# Reading a minibinder's interface with an NAD(P)-binding protein

The target is an NAD(P)-binding domain-containing protein from Sphingobacterium: MKALVIGATGATGKEVVRHLLENPDYAEISVFVRRPSFATHPTLKEVVVDFEKLESFATEMHGDVAFSCLGTTKKDAGSEEAQWRVDHDYQLLFAKLCKQQGVSNFVLLSALGADAKSLLFYNRMKGQLEEAVRALGFAKLTIVQPSLIIRPDSNRTGEVIAGKVLQLLNKVGLFKKYAGTSTAKLGKVLVDASLIKHSGVSIITTQDYNRNGK

The starting design is a minibinder of 68 residues: SESYYARSERYLAQGVSLSRAIDLLADNVDALARAKDPDERADIEDAIHLTLTYLEQEHGVKMEPGGQ

The predicted pose of the binder on its target:
Amino acid sequence: MKALVIGATGATGKEVVRHLLENPDYAEISVFVRRPSFATHPTLKEVVVDFEKLESFATEMHGDVAFSCLGTTKKDAGSEEAQWRVDHDYQLLFAKLCKQQGVSNFVLLSALGADAKSLLFYNRMKGQLEEAVRALGFAKLTIVQPSLIIRPDSNRTGEVIAGKVLQLLNKVGLFKKYAGTSTAKLGKVLVDASLIKHSGVSIITTQDYNRNGK
Amino acid sequence: SESYYARSERYLAQGVSLSRAIDLLADNVDALARAKDPDERADIEDAIHLTLTYLEQEHGVKMEPGGQ
């Protein structure tokens, strides 16, 4: 199979690429990156793109499965508008171009709490992206909605606040839920989801892939 | 009556300080500790996650694996 990946340089995207490179079912992997970022590999094609002109690269977006793992924060993007452009507009355009080029299997990294009607910007943005991608009509669409991972900030104030938050969550047995999810595990979940033989739309949450004894 | 999620969402949508968002988290944690009904518990857990998302997005509390 041939895989297509955006967001390949992000924490989860790097793990997706690593799992794809290790999986013999994937003979070709194309990553779409802002600048050269990956070591040479026989099955890896690195396509350097301008995400503002992504339509110019449409003919590169042919394959069997597409993985959409773009994500930024408001802080890193500089504004809600800039975050929307990356998390929503670039991913939706990627999905559209993949669909036009005959991709039938799409895997979207979303977030727990995604809701197109949310009063809160982040959840609304993720929810509206999910709705727009569903409307494209992929034969197989997997939407992965991970919960947050809580990590202490490297500065002292952020470390105290993150510690206080985890202590509160521990009172009700939620510590493991928010302290325990790794990007390596999430990357594997995304790749495994692409290999499931089911059709239609599937939603996978942190709860679904963290279950033990189910 | 209005769910914990809807109340929390409306409250946070006003734009609240770090300390008020932490107070909301503590209130929802206390509510979860008392709740027995599975649907009520799920509603409160969703409200907790919403509040954590707000802390990350609006107040910069680190909630994701950062770039290494």

The binder meets the site with three helices and a tail. Its first helix lies by the target loop carrying Ser118, Leu119 and Leu120. Its second rests on a largely hydrophobic helical face, from target Ile161 to Val172. Its third crosses target Tyr178 and Tyr122 and ends near Lys74. The tail forms a short strand that pairs with the target backbone at Ile149 and Arg151.

Every structure and effect here comes from computer prediction of the interface, unconfirmed by experiment. Each mutant is made from and compared with the incumbent, the best design so far.

## The first helix

Binder Glu9 hydrogen-bonds to target Ser118 and to the backbone of Leu119, and also leans on that leucine. What happens when Glu9→Arg reverses its charge?

Prediction: The mutant ranks lower. Arg9 touches target Leu120 but makes neither hydrogen bond, and a new salt bridge from binder Lys62 to target Asp76 does not compensate. This loop probably suits a hydrogen-bond acceptor such as glutamate better than a donor such as arginine.

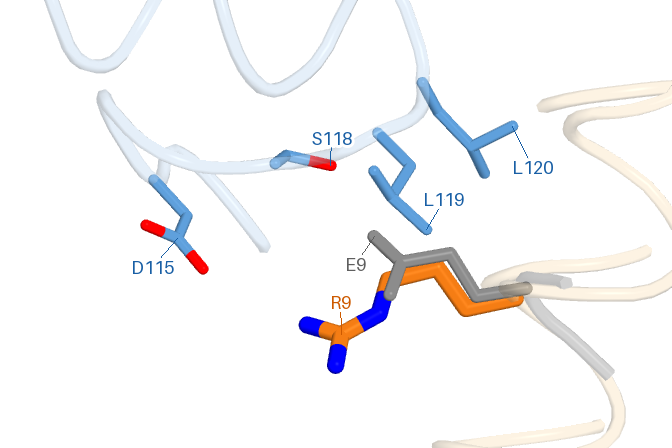
Glu9→Arg beside target Ser118, Leu119 and Leu120, with the old side chain in gray, the new one in orange and target residues in blue. These views use one predicted model apiece and draw its polar contacts as dashes; some don't hold up in repeat predictions, and the text doesn't count them.

## The central patch and the tail

Binder Leu52, on the third helix, sits among target Ile150, Leu169 and Tyr178, while Met63, on the binder's strand, lies against target Leu148 and Ile150. How do Leu52→Arg and Met63→Val fare together?

Prediction: They are expected to hurt badly. The binder can no longer be placed reliably, so there are no new contacts to read. A charge in a hydrophobic patch is a plausible cause, though the shorter valine may share the blame.

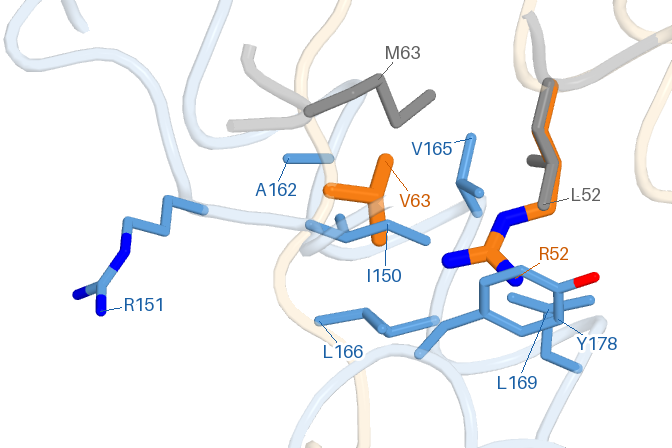
Leu52→Arg and Met63→Val, laid onto the incumbent's pose, near target Ile150, Val165, Leu169 and Tyr178.

Now take the same leucine along with binder Glu64, whose backbone pairs with target Ile149. What do Leu52→Val and Glu64→Gly do?

Prediction: This pair ranks lower, and the starting design remains the incumbent. Gly64 keeps the backbone bond, and Val52 still reaches target Ile150 and Leu169 but loses Tyr178. Binder Glu45 also loses its salt bridge to target Lys177. Valine may underfill the patch, or glycine may loosen the strand.

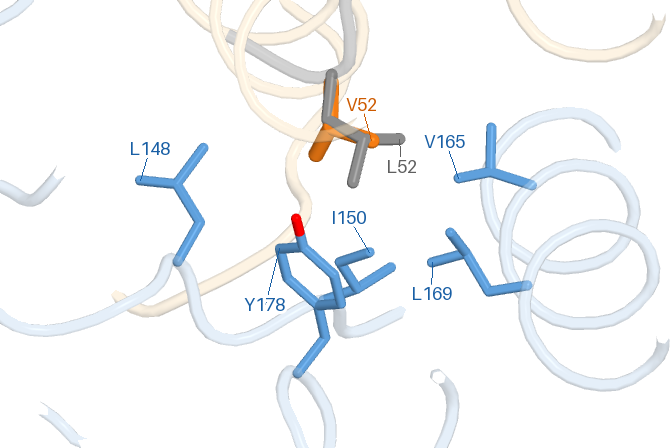
Leu52→Val among target Leu148, Ile150, Leu169 and Tyr178.

Binder Arg10 only grazes target Leu119, and Gly67, near the tip of the tail, has no consistent partner. What follows from Arg10→Lys with Gly67→Trp?

Prediction: The pair is predicted to boost binding greatly, and both substitutions pass into a new incumbent. Lys10 stays at the margin. Trp67 settles into a pocket lined by target Val144, Pro146, Lys185, Leu186, Val189, Ile204, Thr205, Thr206 and Tyr209, and binder Pro65 joins it against Pro146. Burying a large ring in mostly nonpolar surroundings is an attractive explanation, but this mutant alone cannot separate the two changes.

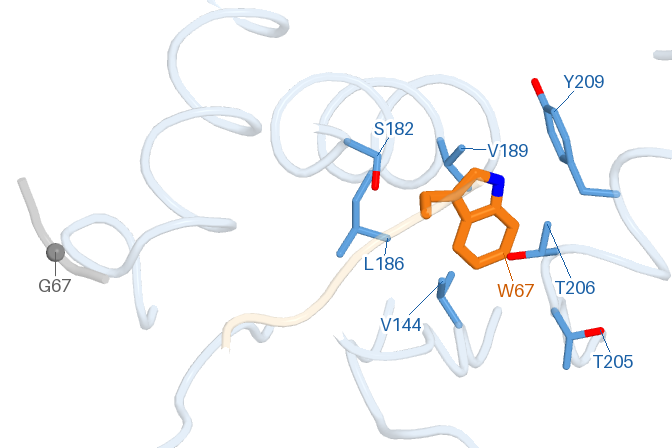
Gly67→Trp among target Val144, Leu186, Val189 and Tyr209, with the earlier binder laid onto the mutant's pose.

In this incumbent, Leu52 touches target Leu169 and Tyr178. Binder Glu58 forms a salt bridge with target Lys74 but also lies near the like charge of target Glu80. Where do Leu52→Glu and Glu58→Lys leave the design?

Prediction: It ranks far lower, with no dependable placement on the target. Burying a carboxylate at position 52 is probably costly, and Lys58 could repel target Lys74. Either could contribute, although both mutants with a charge at 52 have now failed to settle.

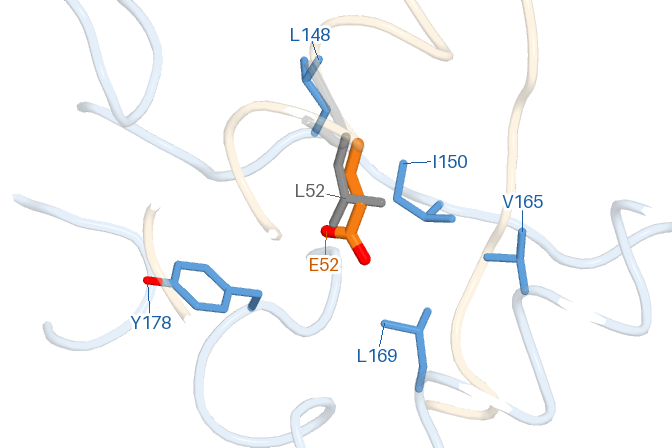
Leu52→Glu near target Ile150, Val165, Leu169 and Tyr178.

## The helical faces and the strand

Binder Gln57, late in the third helix, lies against target Thr73 and Tyr122. It hydrogen-bonds to target Gln83 and the backbone of Lys74, and its own backbone bonds to those of target Lys74 and Lys75. What does Gln57→Ile bring?

Prediction: This single substitution is expected to hurt severely. Ile57 touches target Tyr122 and Leu148, but the whole hydrogen-bond network disappears. Glutamine's amide can both donate and accept, and hydrophobic contact apparently cannot replace it in this polar corner.

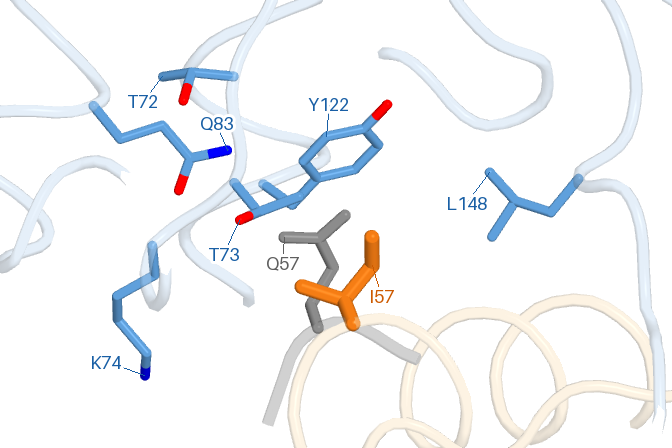
Gln57→Ile with target Thr73, Lys74, Gln83 and Tyr122.

Binder Ala13 just brushes target Leu119 and Leu120, while Met63 runs along target Leu148, Ile149 and Ile150. How should Ala13→Tyr with Met63→Gln rank?

Prediction: Far lower than the incumbent. Tyr13 meets both loop leucines and Gln63 keeps methionine's neighbours, yet the binder shifts, bringing Trp67 against target Arg34, Leu70 and Val86. The bulky tyrosine may push it out of position, or the polar glutamine may suit its oily surroundings poorly.

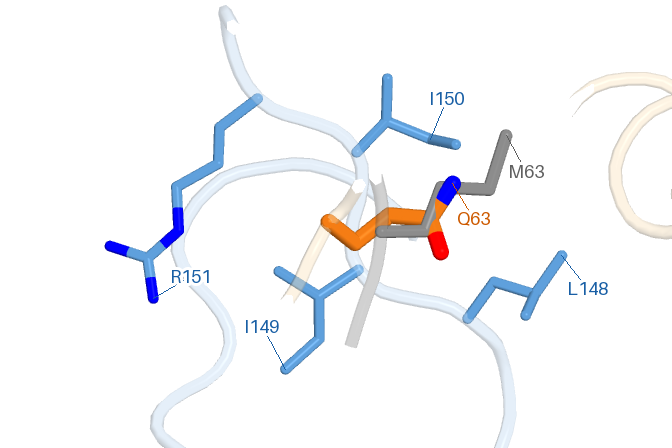
Met63→Gln alongside target Leu148, Ile149, Ile150 and Arg151.

On the second helix, binder Val29 nestles against target Leu168, Lys171 and Val172. What is the effect of Val29→Gln?

Prediction: It is predicted to diminish binding. Gln29 hydrogen-bonds to the backbone of target Leu168 and trades contact with Lys171 for Leu169. The new bond probably does not repay the cost of stripping water from an amide on a hydrophobic face.

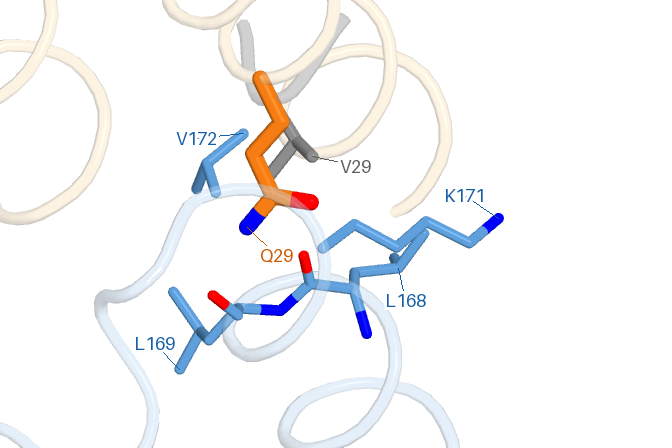
Val29→Gln facing target Leu168, Leu169, Lys171 and Val172.

In the third helix, binder His49 contacts target Leu112, Ser147 and Leu148 and hydrogen-bonds to the Leu112 backbone. Its neighbour Leu50 touches target Leu120. What comes of His49→Ile plus Leu50→Phe?

Prediction: The mutant ranks much lower. The binder moves, with Ile49 meeting target Leu112 and Tyr178, and Phe50 meeting target Leu120 and Asn123. Histidine's hydrogen bond is gone. That loss or the added bulk at 50 could unseat the helix, and we cannot tell which.

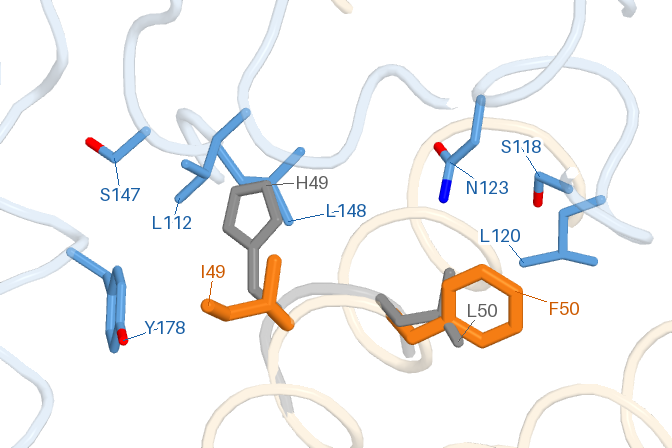
His49→Ile and Leu50→Phe near target Leu112, Leu120, Asn123 and Tyr178.

## Side chains along the tail

Binder Trp67 occupies the pocket around target Val144, Leu186 and Val189. With Lys10 left in place, what does Trp67→Ala do?

Prediction: The substitution is expected to hurt. Ala67 finds no lasting contact with the target. Because only this residue changes, we now have direct support for the tryptophan contributing to the earlier gain, most likely by filling the pocket.

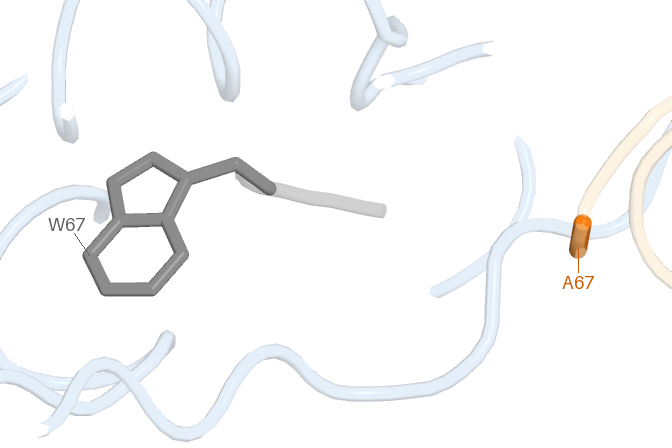
Trp67→Ala, with the earlier binder laid onto the mutant's pose and no target residue near enough to draw.

Binder Met63 still lies along target Leu148, Ile149 and Ile150. How does Met63→Trp compare?

Prediction: It ranks lower. Trp63 reaches target Ala162 and Val165 and bonds to the Arg151 backbone, but it leaves Ile149, and binder Lys62 loses its own backbone bond to Arg151. The ring seems to disturb the strand pairing. Methionine's slim, flexible, nonpolar chain may fit best, a reading consistent with the valine and glutamine mutants too.

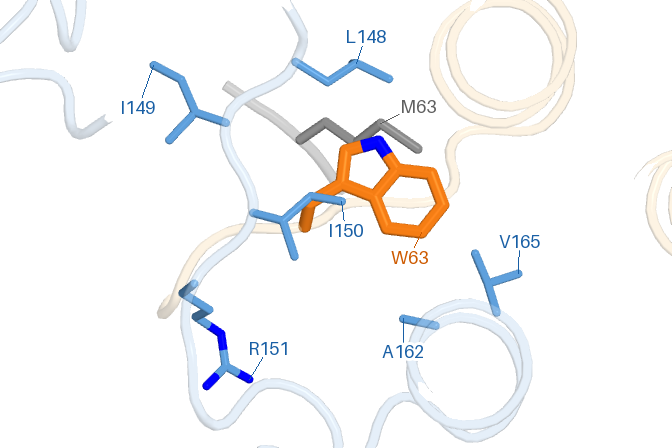
Met63→Trp among target Leu148, Ile150, Arg151, Ala162 and Val165.

## Along the third helix

Return to binder Glu58, salt-bridged to target Lys74 and close to target Glu80. What if Glu58→Leu removes the charge?

Prediction: The ranking is essentially unchanged, and the incumbent keeps its glutamate. Leu58 still touches Lys74. Losing an attraction and a repulsion together may roughly cancel, and the salt bridge appears dispensable.

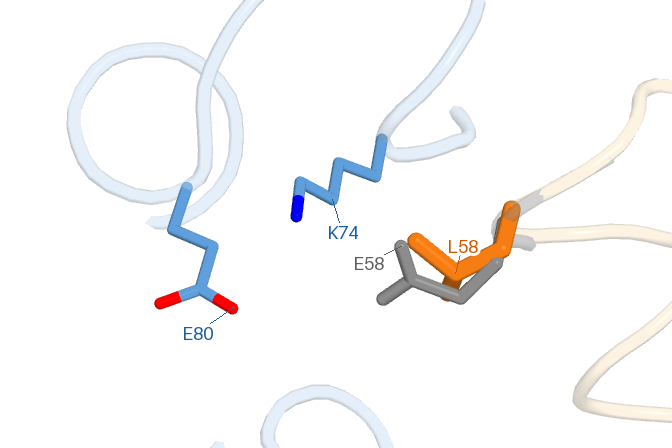
Glu58→Leu beside target Lys74 and Glu80.

Nearby, binder Glu56 rests against target Thr73. Does Glu56→His help, hurt or make no difference?

Prediction: It is expected to help, and this mutant becomes the incumbent. His56 has the same partner, so local contacts do not explain the gain. Farther back along the helix, binder Ala42 now meets target Asn210, while binder Asp46 touches target Tyr209 and hydrogen-bonds to the Asn210 backbone. Perhaps the helix seats a little differently.

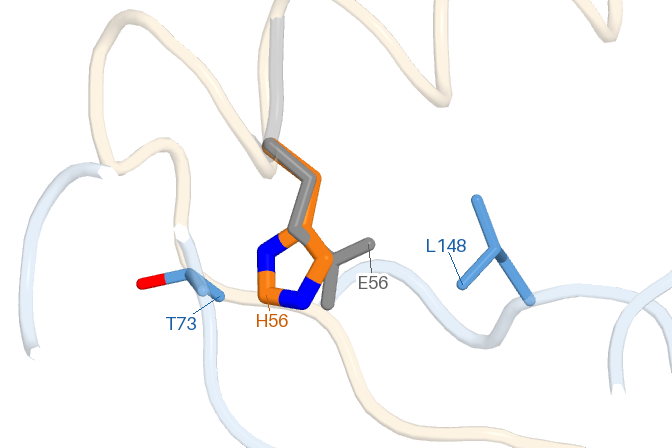
Glu56→His near target Thr73 and Leu148.

Binder Leu50 leans on target Leu120. What should we expect from Leu50→Met alone?

Prediction: The mutant ranks about level and is not carried forward. Met50 makes the same contact and nothing else changes, which suggests that either medium-sized hydrophobic side chain serves.

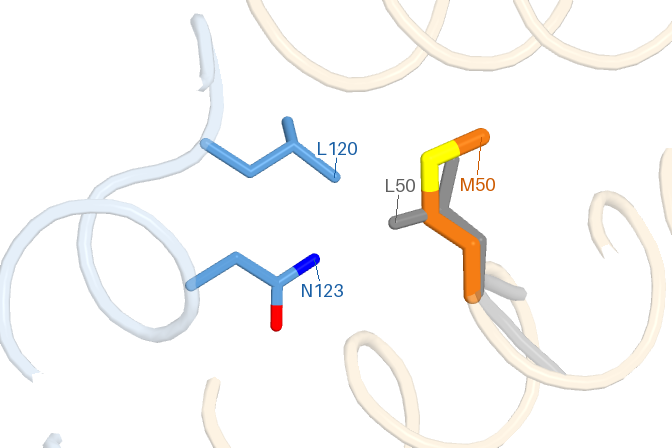
Leu50→Met next to target Leu120 and Asn123.

## The second helix and the end of the strand

Toward opposite ends of the second helix, binder Leu18 touches target Ile161 and binder Leu32 touches target Val172. How does the design respond to Leu18→Arg with Leu32→Ala?

Prediction: Together they are predicted to diminish binding. Arg18 keeps contact with Ile161, but Ala32 hardly reaches Val172, and the recently gained contacts of binder Ala42 and Asp46 fall away. Thinner hydrophobic cover at either end could be responsible.

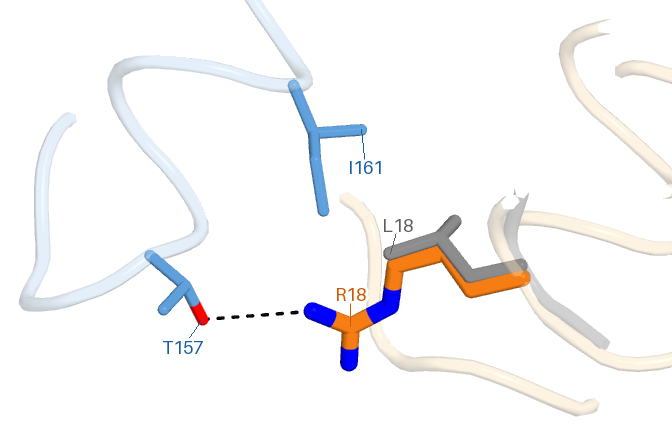
Leu18→Arg near target Thr157 and Ile161.

Binder Gly66 pairs backbone to backbone with target Ser147. What does a side chain do here, in Gly66→Thr?

Prediction: It makes little difference, so glycine stays. Thr66 keeps the pairing and lies against target Ser147, Leu148 and Ile149. However, hydrogen bonds are lost from binder Glu64 and Pro65 to target Thr183, and from binder His49 to target Tyr178. The gains and losses plausibly offset each other.

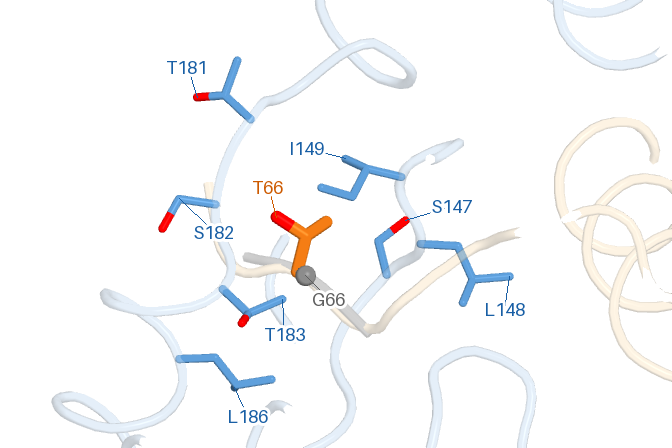
Gly66→Thr with target Ser147, Leu148, Ile149 and Thr183.

## The whole interface

The best design carries Arg10→Lys, Glu56→His and Gly67→Trp. It ranks far higher than the start, and its interface is predicted with confidence.

Its sequence is: SESYYARSEKYLAQGVSLSRAIDLLADNVDALARAKDPDERADIEDAIHLTLTYLHQEHGVKMEPGWQ

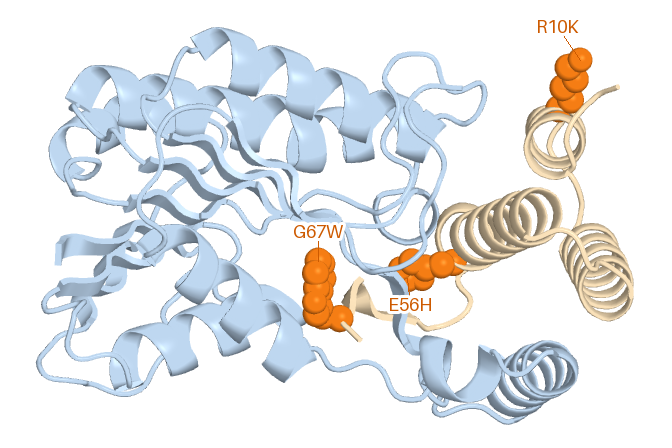
The final complex, with the target in pale blue, the binder in pale orange and the substituted side chains Lys10, His56 and Trp67 as orange spheres.

So what does this target want from a binder? The predictions favor a large aromatic anchor at binder position 67, in the pocket around target Val144, Leu186 and Val189. Leading to it is a strand paired with target Ser147, Ile149 and Arg151, with a flexible methionine at binder position 63. They also favor hydrophobic side chains against the target's helical face: binder Val29 and, on the weaker evidence of paired substitutions, Leu52, Leu18 and Leu32.

At the polar spots, they favor binder Gln57 with its hydrogen-bond network, an acceptor such as glutamate at 9 and, less certainly, histidine at 49. Histidine is preferred to glutamate at 56. There is some freedom elsewhere, since the binder tolerates methionine at 50, leucine at 58 and threonine at 66.

The predictions argue against charge at 52, a polar amide at 29, arginine at 9, a bulky ring at 63 and an empty pocket at 67. They also warn against trading the hydrogen bonds at 57 for hydrophobic contact.